# Replacing residues in a minibinder against a Bacillota antirepressor domain protein

The target is an antirepressor protein C-terminal domain-containing protein from Bacillota.

Target sequence: MDPNGNSTEYIDLDQIEFSMETLRFLRKKLDKFTIEVFRKVLTSNSEHKGLVKTRLENYQSQRKKYDAAFLILEYQGFIEKREDGTMTPYWVTVRGKQLLTILKEEKAKREEI

Starting minibinder: NDIKIMALRTLRIDARSNPLAKRLYDAIQENGFKKLSKSFKKALIDIFYEGNMKFLGISKKYLYKYFQ

Co-folded model of the target and the binder:
């Protein structure tokens, strides 16, 4: 940040990572359903596809839960919509890749019990 | 730091449908957080609270202190 109040450096939000402290705080706020939605985005992205939430099998019957989970993940910075013609598929962000690291650590610890 | 990043992200998301969020986003990216008017700081905190911090359990009072 410019100490004179003029930014000489535009903040590129797409490249910014969260601190581990922030990631652990945010992780605690995510319930099981929201994590499962995040994993669906990860799976789609591993196949080089953005996830279109309206194409999920149970979307219509669980619309309120899915919409809430997608909004939480988006506003927390872990996924983003990318415009693609008439669709707005979701992609995992740099911070979403950080969240994946946290989830992998949790799984590894559970397997040590 | 991370709170400022989260605020900018919230504004960018809301800017697609909220002209005030777009003006705030552009103003902050151009001039930084410290040059925001009192009314723009209030608008920032209202938008950020509703879009993100309310869910996290973080109060507007904390945000006013943080962005003062």
């Amino acid at each position: 940040m410019d100490p004179n109040g003029n930014s000489t450096e535009y903040i590129d939000l797409d490249q910014i990572e969260f601190s581990m402290e922030t990631l652990r705080f945010l992780r605690k706020k995510l319930d099981k359903f929201t994590i499962e939605v995040f994993r669906k985005v990860l799976t789609s992205n591993s196949e080089h596809k953005g996830l279109v939430k309206t194409r999920l099998e149970n979307y219509q019957s669980q619309r309120k839960k899915y919409d809430a989970a997608f909004l939480i993940l988006e506003y927390q910075g872990f996924i983003e919509k990318r415009e693609d013609g008439t669709m707005t598929p979701y992609w995992v962000t740099v911070r979403g890749k950080q969240l994946l690291t946290i989830l992998k650590e949790e799984k590894a610890k559970r397997e040590e019990i | 730091n991370d709170i400022k990043i989260m605020a900018l992200r919230t504004l960018r998301i809301d800017a697609r449908s909220n002209p005030l969020a777009k003006r705030l986003y552009d103003a902050i990216q151009e001039n930084g957080f410290k040059k925001l008017s009192k009314s723009f700081k209030k608008a920032l905190i209202d938008i950020f609270y509703e879009g993100n911090m309310k869910f996290l359990g973080i109060s507007k009072k904390y945000l006013y202190k943080y962005f003062q």

All structures and binding outcomes here are computed, not measured.

## 1. What do D2Y, R9K and Q29I do together?

This mutant ranks far worse than the starting design, which remains the template. In the binder's first helix, Asp2 hydrogen-bonds to target Ser19 and Thr22, and Arg9 lies against target Leu13, Gly77 and Arg95. Gln29, in the second helix, hydrogen-bonds to the backbone of target Ile11. The mutant cannot be placed reliably; lost hydrogen bonds may contribute, but no single replacement can be blamed.

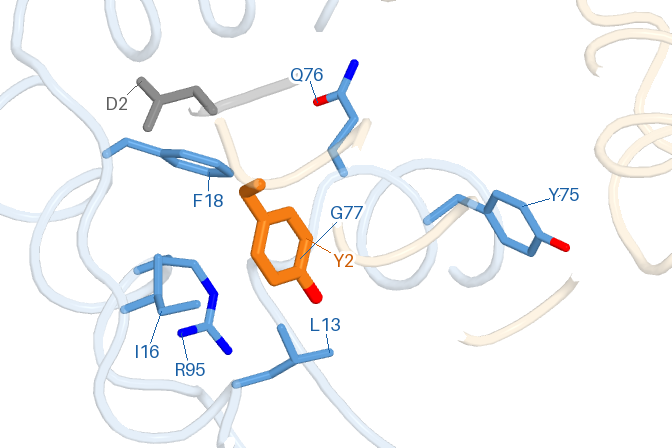
D2Y with target residues including Ile16 and Phe18, showing the old side chain in gray, the new one in orange and the target's residues in blue. In every panel, a dashed line is a polar contact in that particular model; a bond that most other predictions lack is treated as absent in the text.

## 2. How does the binder fare with I13Y, N31Q and L56F?

It ranks far lower than the template. Ile13 in the first helix originally meets target Glu74 and Tyr75, Leu56 in the third sits against target Phe25, Leu26 and Lys29, and Asn31 in the second makes no lasting contact. The larger aromatic rings may crowd the interface, though the mutant yields no dependable bound structure.

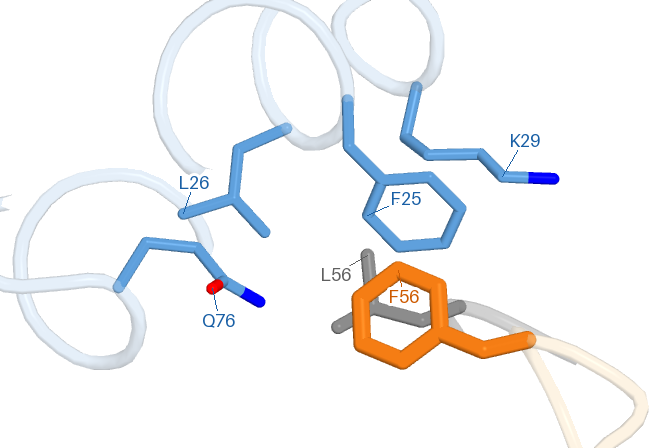
L56F beside target Phe25, Leu26, Lys29 and Gln76.

## 3. What happens with K35N?

Predicted affinity is lower, so the template keeps Lys35. Neither side chain at this binder loop position touches the target consistently, and binder Asn52 even gains packing against target Tyr75. The contacts do not explain the drop.

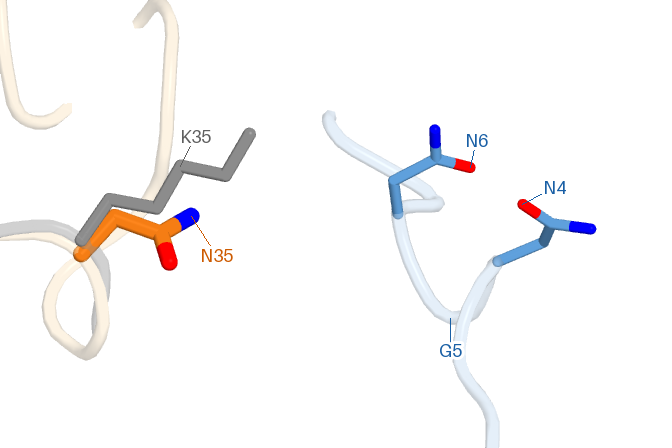
K35N with target Asn4, Gly5 and Asn6.

## 4. What does L56F do alone?

It comes out far behind in the prediction and is dropped. Binder Leu56 nestles against Phe25, Leu26 and Lys29 on a target helix, whereas the mutant has no reliable placement. Phenylalanine is also hydrophobic, so its bulk and rigid shape are the likely problem. This replacement could suffice to explain the second mutant's result.

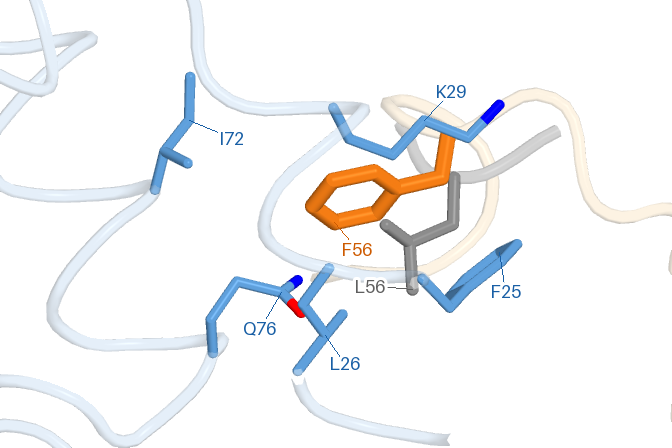
L56F among target Phe25, Leu26, Lys29, Ile72 and Gln76.

## 5. How does K35S compare with the template?

The mutant ranks far worse, and Lys35 stays. No trustworthy complex emerges, although the lysine has no steady target contact to lose. Both serine and asparagine shorten this binder loop residue and remove its charge, so an indirect electrostatic or structural role is possible.

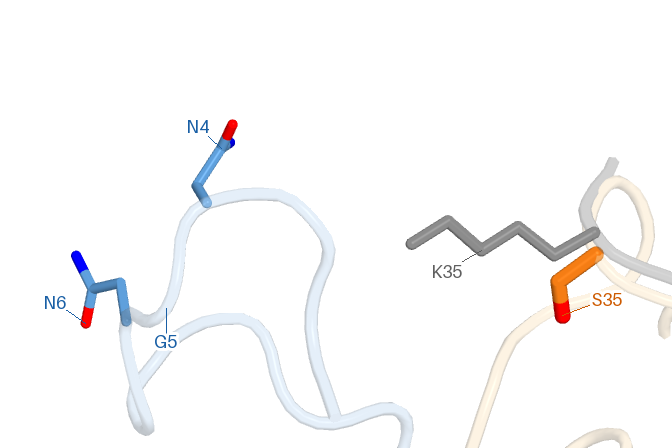
K35S with target Asn4, Gly5 and Asn6.

## 6. What is the effect of F55R?

It ranks better and becomes the template. In the binder's third helix, Phe55 rests on target Lys29 and Ile72, while arginine only grazes target Leu71, Ile72 and Tyr75. Binder Asn52 gains packing against target Tyr75, and binder Arg9 loses packing against target Arg95. A polar side chain may suit a partly exposed site, but the contacts give no clear reason.

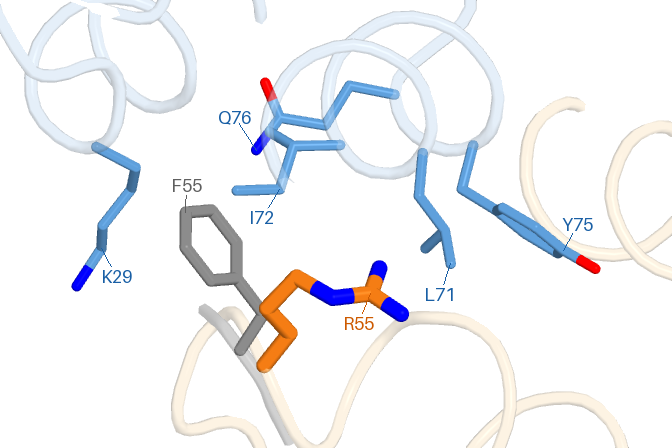
F55R near target Lys29, Leu71, Ile72 and Tyr75.

## 7. What comes of combining D14E, F40Q and G51K?

Predicted affinity is higher, and all three replacements enter the template. In the first helix, Glu14 keeps the aspartate's hydrogen bond to target Tyr75. In the third, Lys51 lies against that tyrosine, which glycine hardly reaches, while position 40 has no steady target contact before or after. Fuller cover of Tyr75 is a plausible cause, though the individual effects cannot be separated.

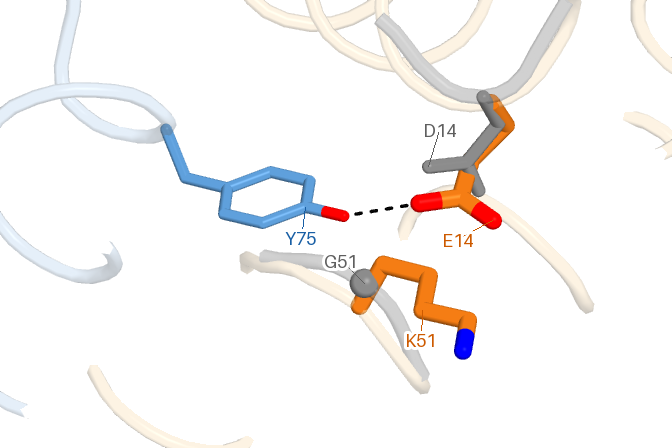
D14E and G51K around target Tyr75.

## 8. Where does M6I rank?

It ranks far lower, so Met6 is retained. From the binder's first helix, methionine reaches target Phe18 and Leu26; isoleucine reaches only Phe18. Binder Leu56 also loses its packing against target Phe25 and Leu26, although its backbone gains a hydrogen bond to target Lys29. The shorter, branched side chain seems to disturb a shared hydrophobic cluster.

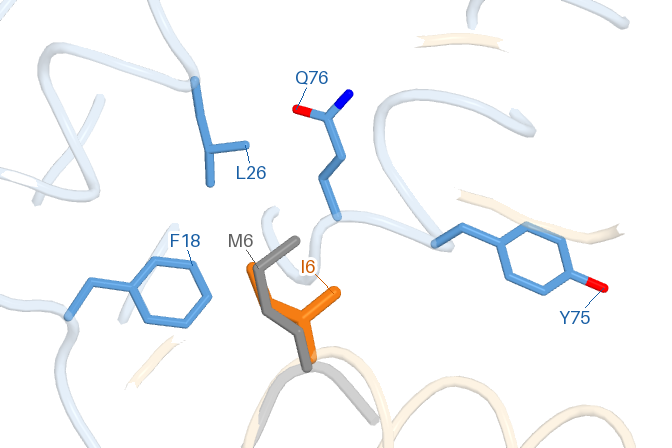
M6I with target Phe18, Leu26, Tyr75 and Gln76.

## 9. What does R9I change?

This mutant comes out ahead in the prediction and is the new template. Binder Arg9 hydrogen-bonds to the backbone of target Glu74 and Ile79, but brings its positive charge close to target Arg95. Isoleucine instead fits against target Leu13, Gly77 and Arg95. Binder Arg12 gains a salt bridge to target Glu80, while itself nearing Arg95. Nonpolar packing and less repulsion at position 9 probably help outweigh the lost hydrogen bonds.

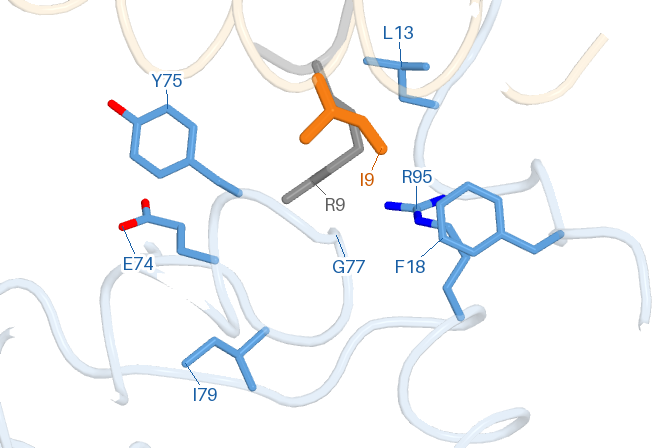
R9I among target Leu13, Glu74, Gly77, Ile79 and Arg95.

## 10. How does N52L fare?

It ranks about the same, and the template keeps Asn52. Leucine at this third-helix position gives up a hydrogen bond to the backbone of target Tyr75, but still touches that residue and adds target Gln76. Binder Glu14 also gains packing against Tyr75. The extra contact may offset the missing bond.

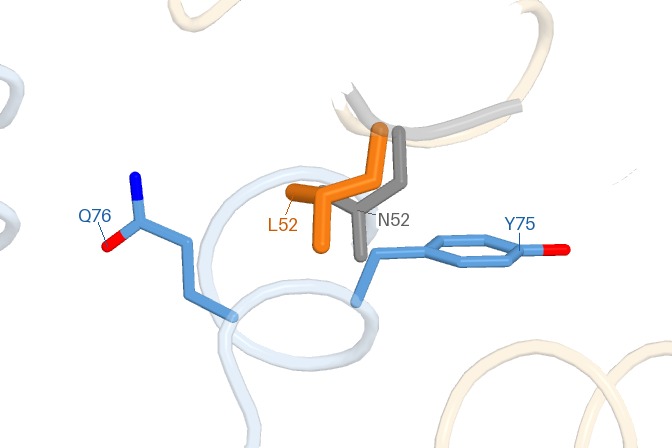
N52L beside target Tyr75 and Gln76.

## 11. What follows from I13K, Y25W and R55V?

Predicted affinity is far lower, and none is kept. Lys13 retains isoleucine's contacts and forms a salt bridge with target Glu74, but approaches the like charge of target Lys81. In the second helix, Trp25 leans on target Leu13, which tyrosine only brushes. Val55 loses arginine's contact with target Ile72, and binder Leu56 parts from target Leu26. Repulsion or a loosened third helix could be responsible.

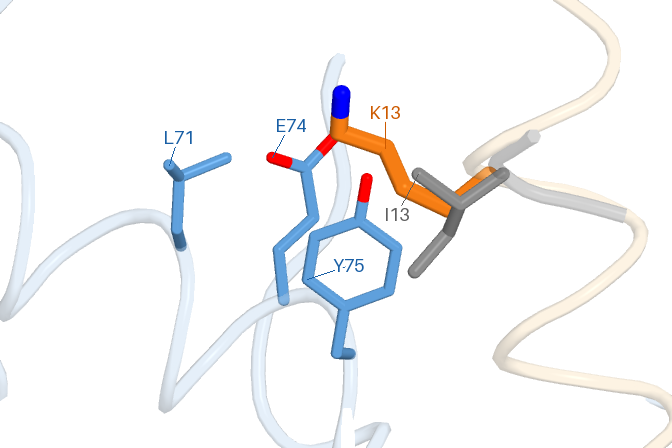
I13K with target Leu71, Glu74 and Tyr75.

## 12. What happens with L8V?

The ranking is essentially unchanged, so Leu8 stays. Both side chains reach target Ile11 and Leu13 from the binder's first helix, which suggests that a smaller aliphatic residue is enough. Other shifts may cancel: binder Arg12, for example, loses its salt bridge to target Asp14 but also moves clear of target Arg95.

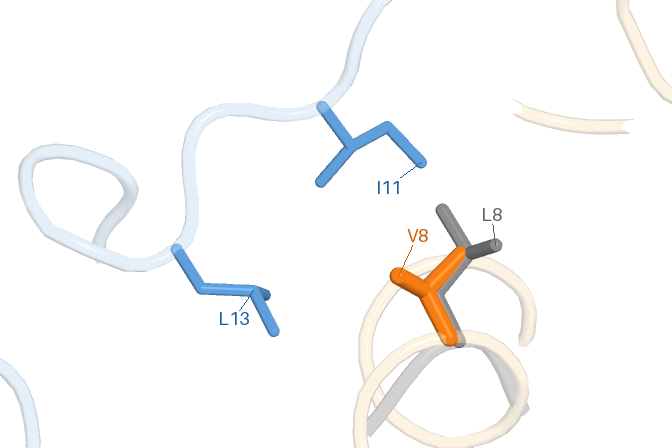
L8V beside target Ile11 and Leu13.

## 13. How do R16L, K51I and L56D perform together?

The mutant falls far behind in the prediction and is discarded. In the first helix, Leu16 loses arginine's salt bridge to target Glu74, while Ile51 in the third still meets target Tyr75. Asp56 keeps target Phe25 and hydrogen-bonds to target Gln76 and, through its backbone, Lys29, but loses Leu26. A charge in this hydrophobic patch is a likely cost, though it is not tested alone.

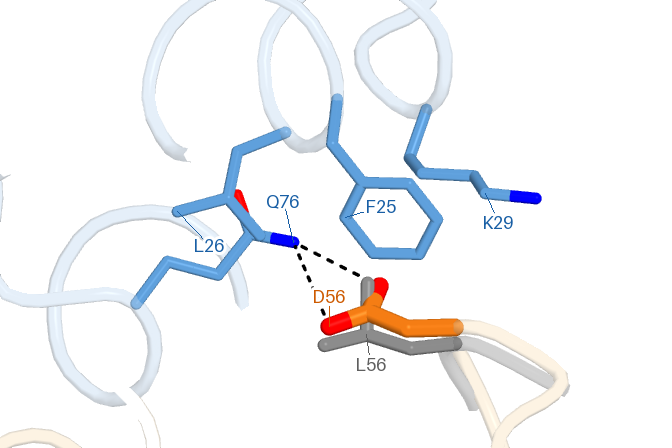
L56D among target Phe25, Leu26, Lys29 and Gln76.

## 14. What is the result of L8H, R16M and Q29M?

The combination ranks far worse, leaving the template as it is. His8 still contacts target Ile11 and Leu13, but is more polar than leucine. Met16 lacks the salt bridge to target Glu74. Met29 merely skims target Ile11, losing glutamine's hydrogen bond to its backbone and the contact with target Tyr10. Any of these may contribute.

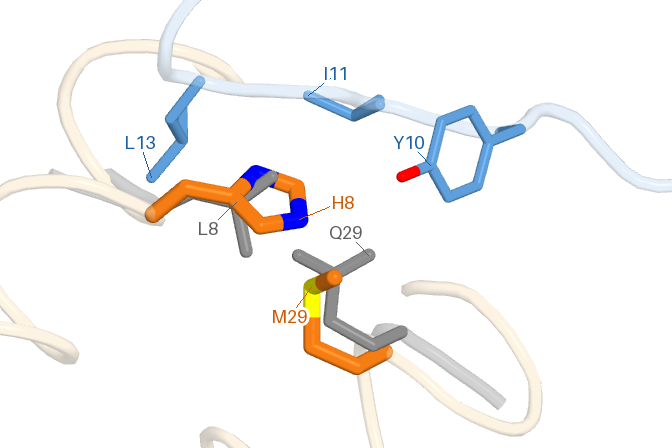
L8H and Q29M with target Tyr10, Ile11 and Leu13.

## 15. What does the charge reversal R16E do?

Predicted affinity is about level, and Arg16 remains. The binder's arginine pairs with target Glu74 while sitting near the positive target Lys81; glutamate pairs with Lys81 instead. This part of the target apparently offers a partner for either charge.

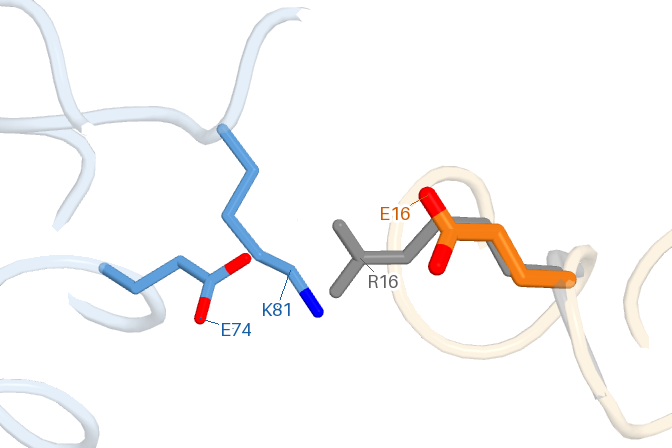
R16E with target Glu74 and Lys81.

## 16. Where does D2S rank?

It roughly ties with the template and is not adopted. At the start of the binder's first helix, serine keeps aspartate's hydrogen bond and packing with target Thr22, but loses target Phe18 and Ser19. Binder Leu56 also slips off target Phe25. A small polar residue that reaches Thr22 may be sufficient.

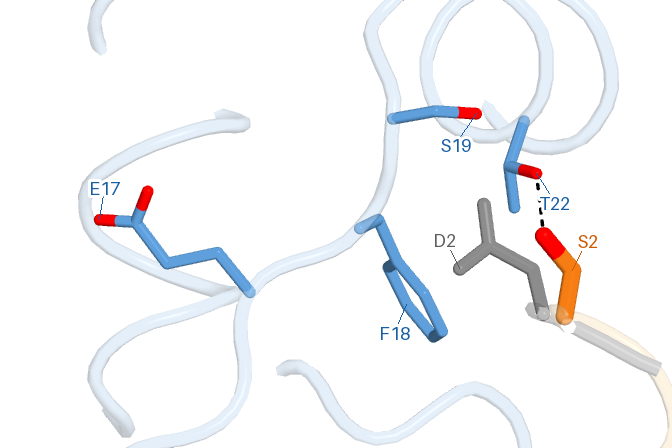
D2S near target Glu17, Phe18, Ser19 and Thr22.

## Which design ranks highest overall?

The best design carries R9I, D14E, F40Q, G51K and F55R. It ranks far better than the starting binder, and its interface is predicted with confidence.

Final sequence: NDIKIMALITLRIEARSNPLAKRLYDAIQENGFKKLSKSQKKALIDIFYEKNMKRLGISKKYLYKYFQ

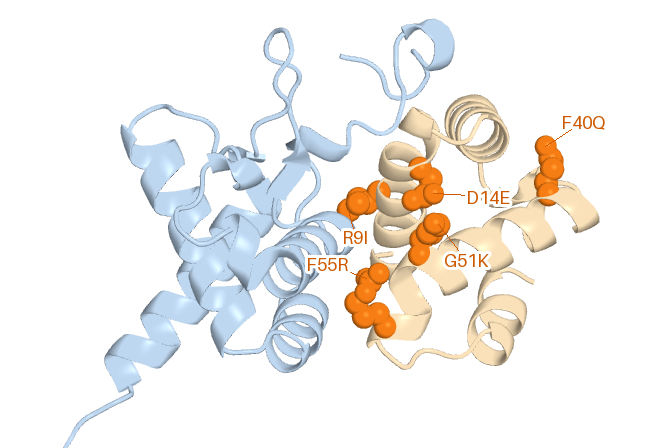
The final complex, with the target pale blue, the binder pale orange and the side chains that differ from the start as orange spheres.

## What does this target want from a binder?

The predictions favor a closely fitted hydrophobic core. Binder Ile5, Leu8 and Ile9 gather around target Leu13, while binder Met6 and Leu56 cover target Phe18, Phe25 and Leu26. Methionine is preferred at position 6, leucine at 56, and isoleucine over arginine at 9, beside target Arg95. Position 8 also accepts valine.

Around that core, the favored design surrounds target Tyr75 with binder Thr10, Ile13, Glu14, Lys51 and Asn52, although Glu14 and Lys51 are supported only jointly with Gln40. Binder Arg12 pairs with target Asp14 and Glu80, and binder Gln29 bonds to the target backbone. Position 55 does better with arginine than phenylalanine. Position 2 tolerates aspartate or serine, 16 either charge, and 52 asparagine or leucine.

The clearest things to avoid, according to the predictions, are phenylalanine at binder position 56, isoleucine at 6, and serine or asparagine in place of the loop's Lys35, even though that lysine makes no steady contact with the target.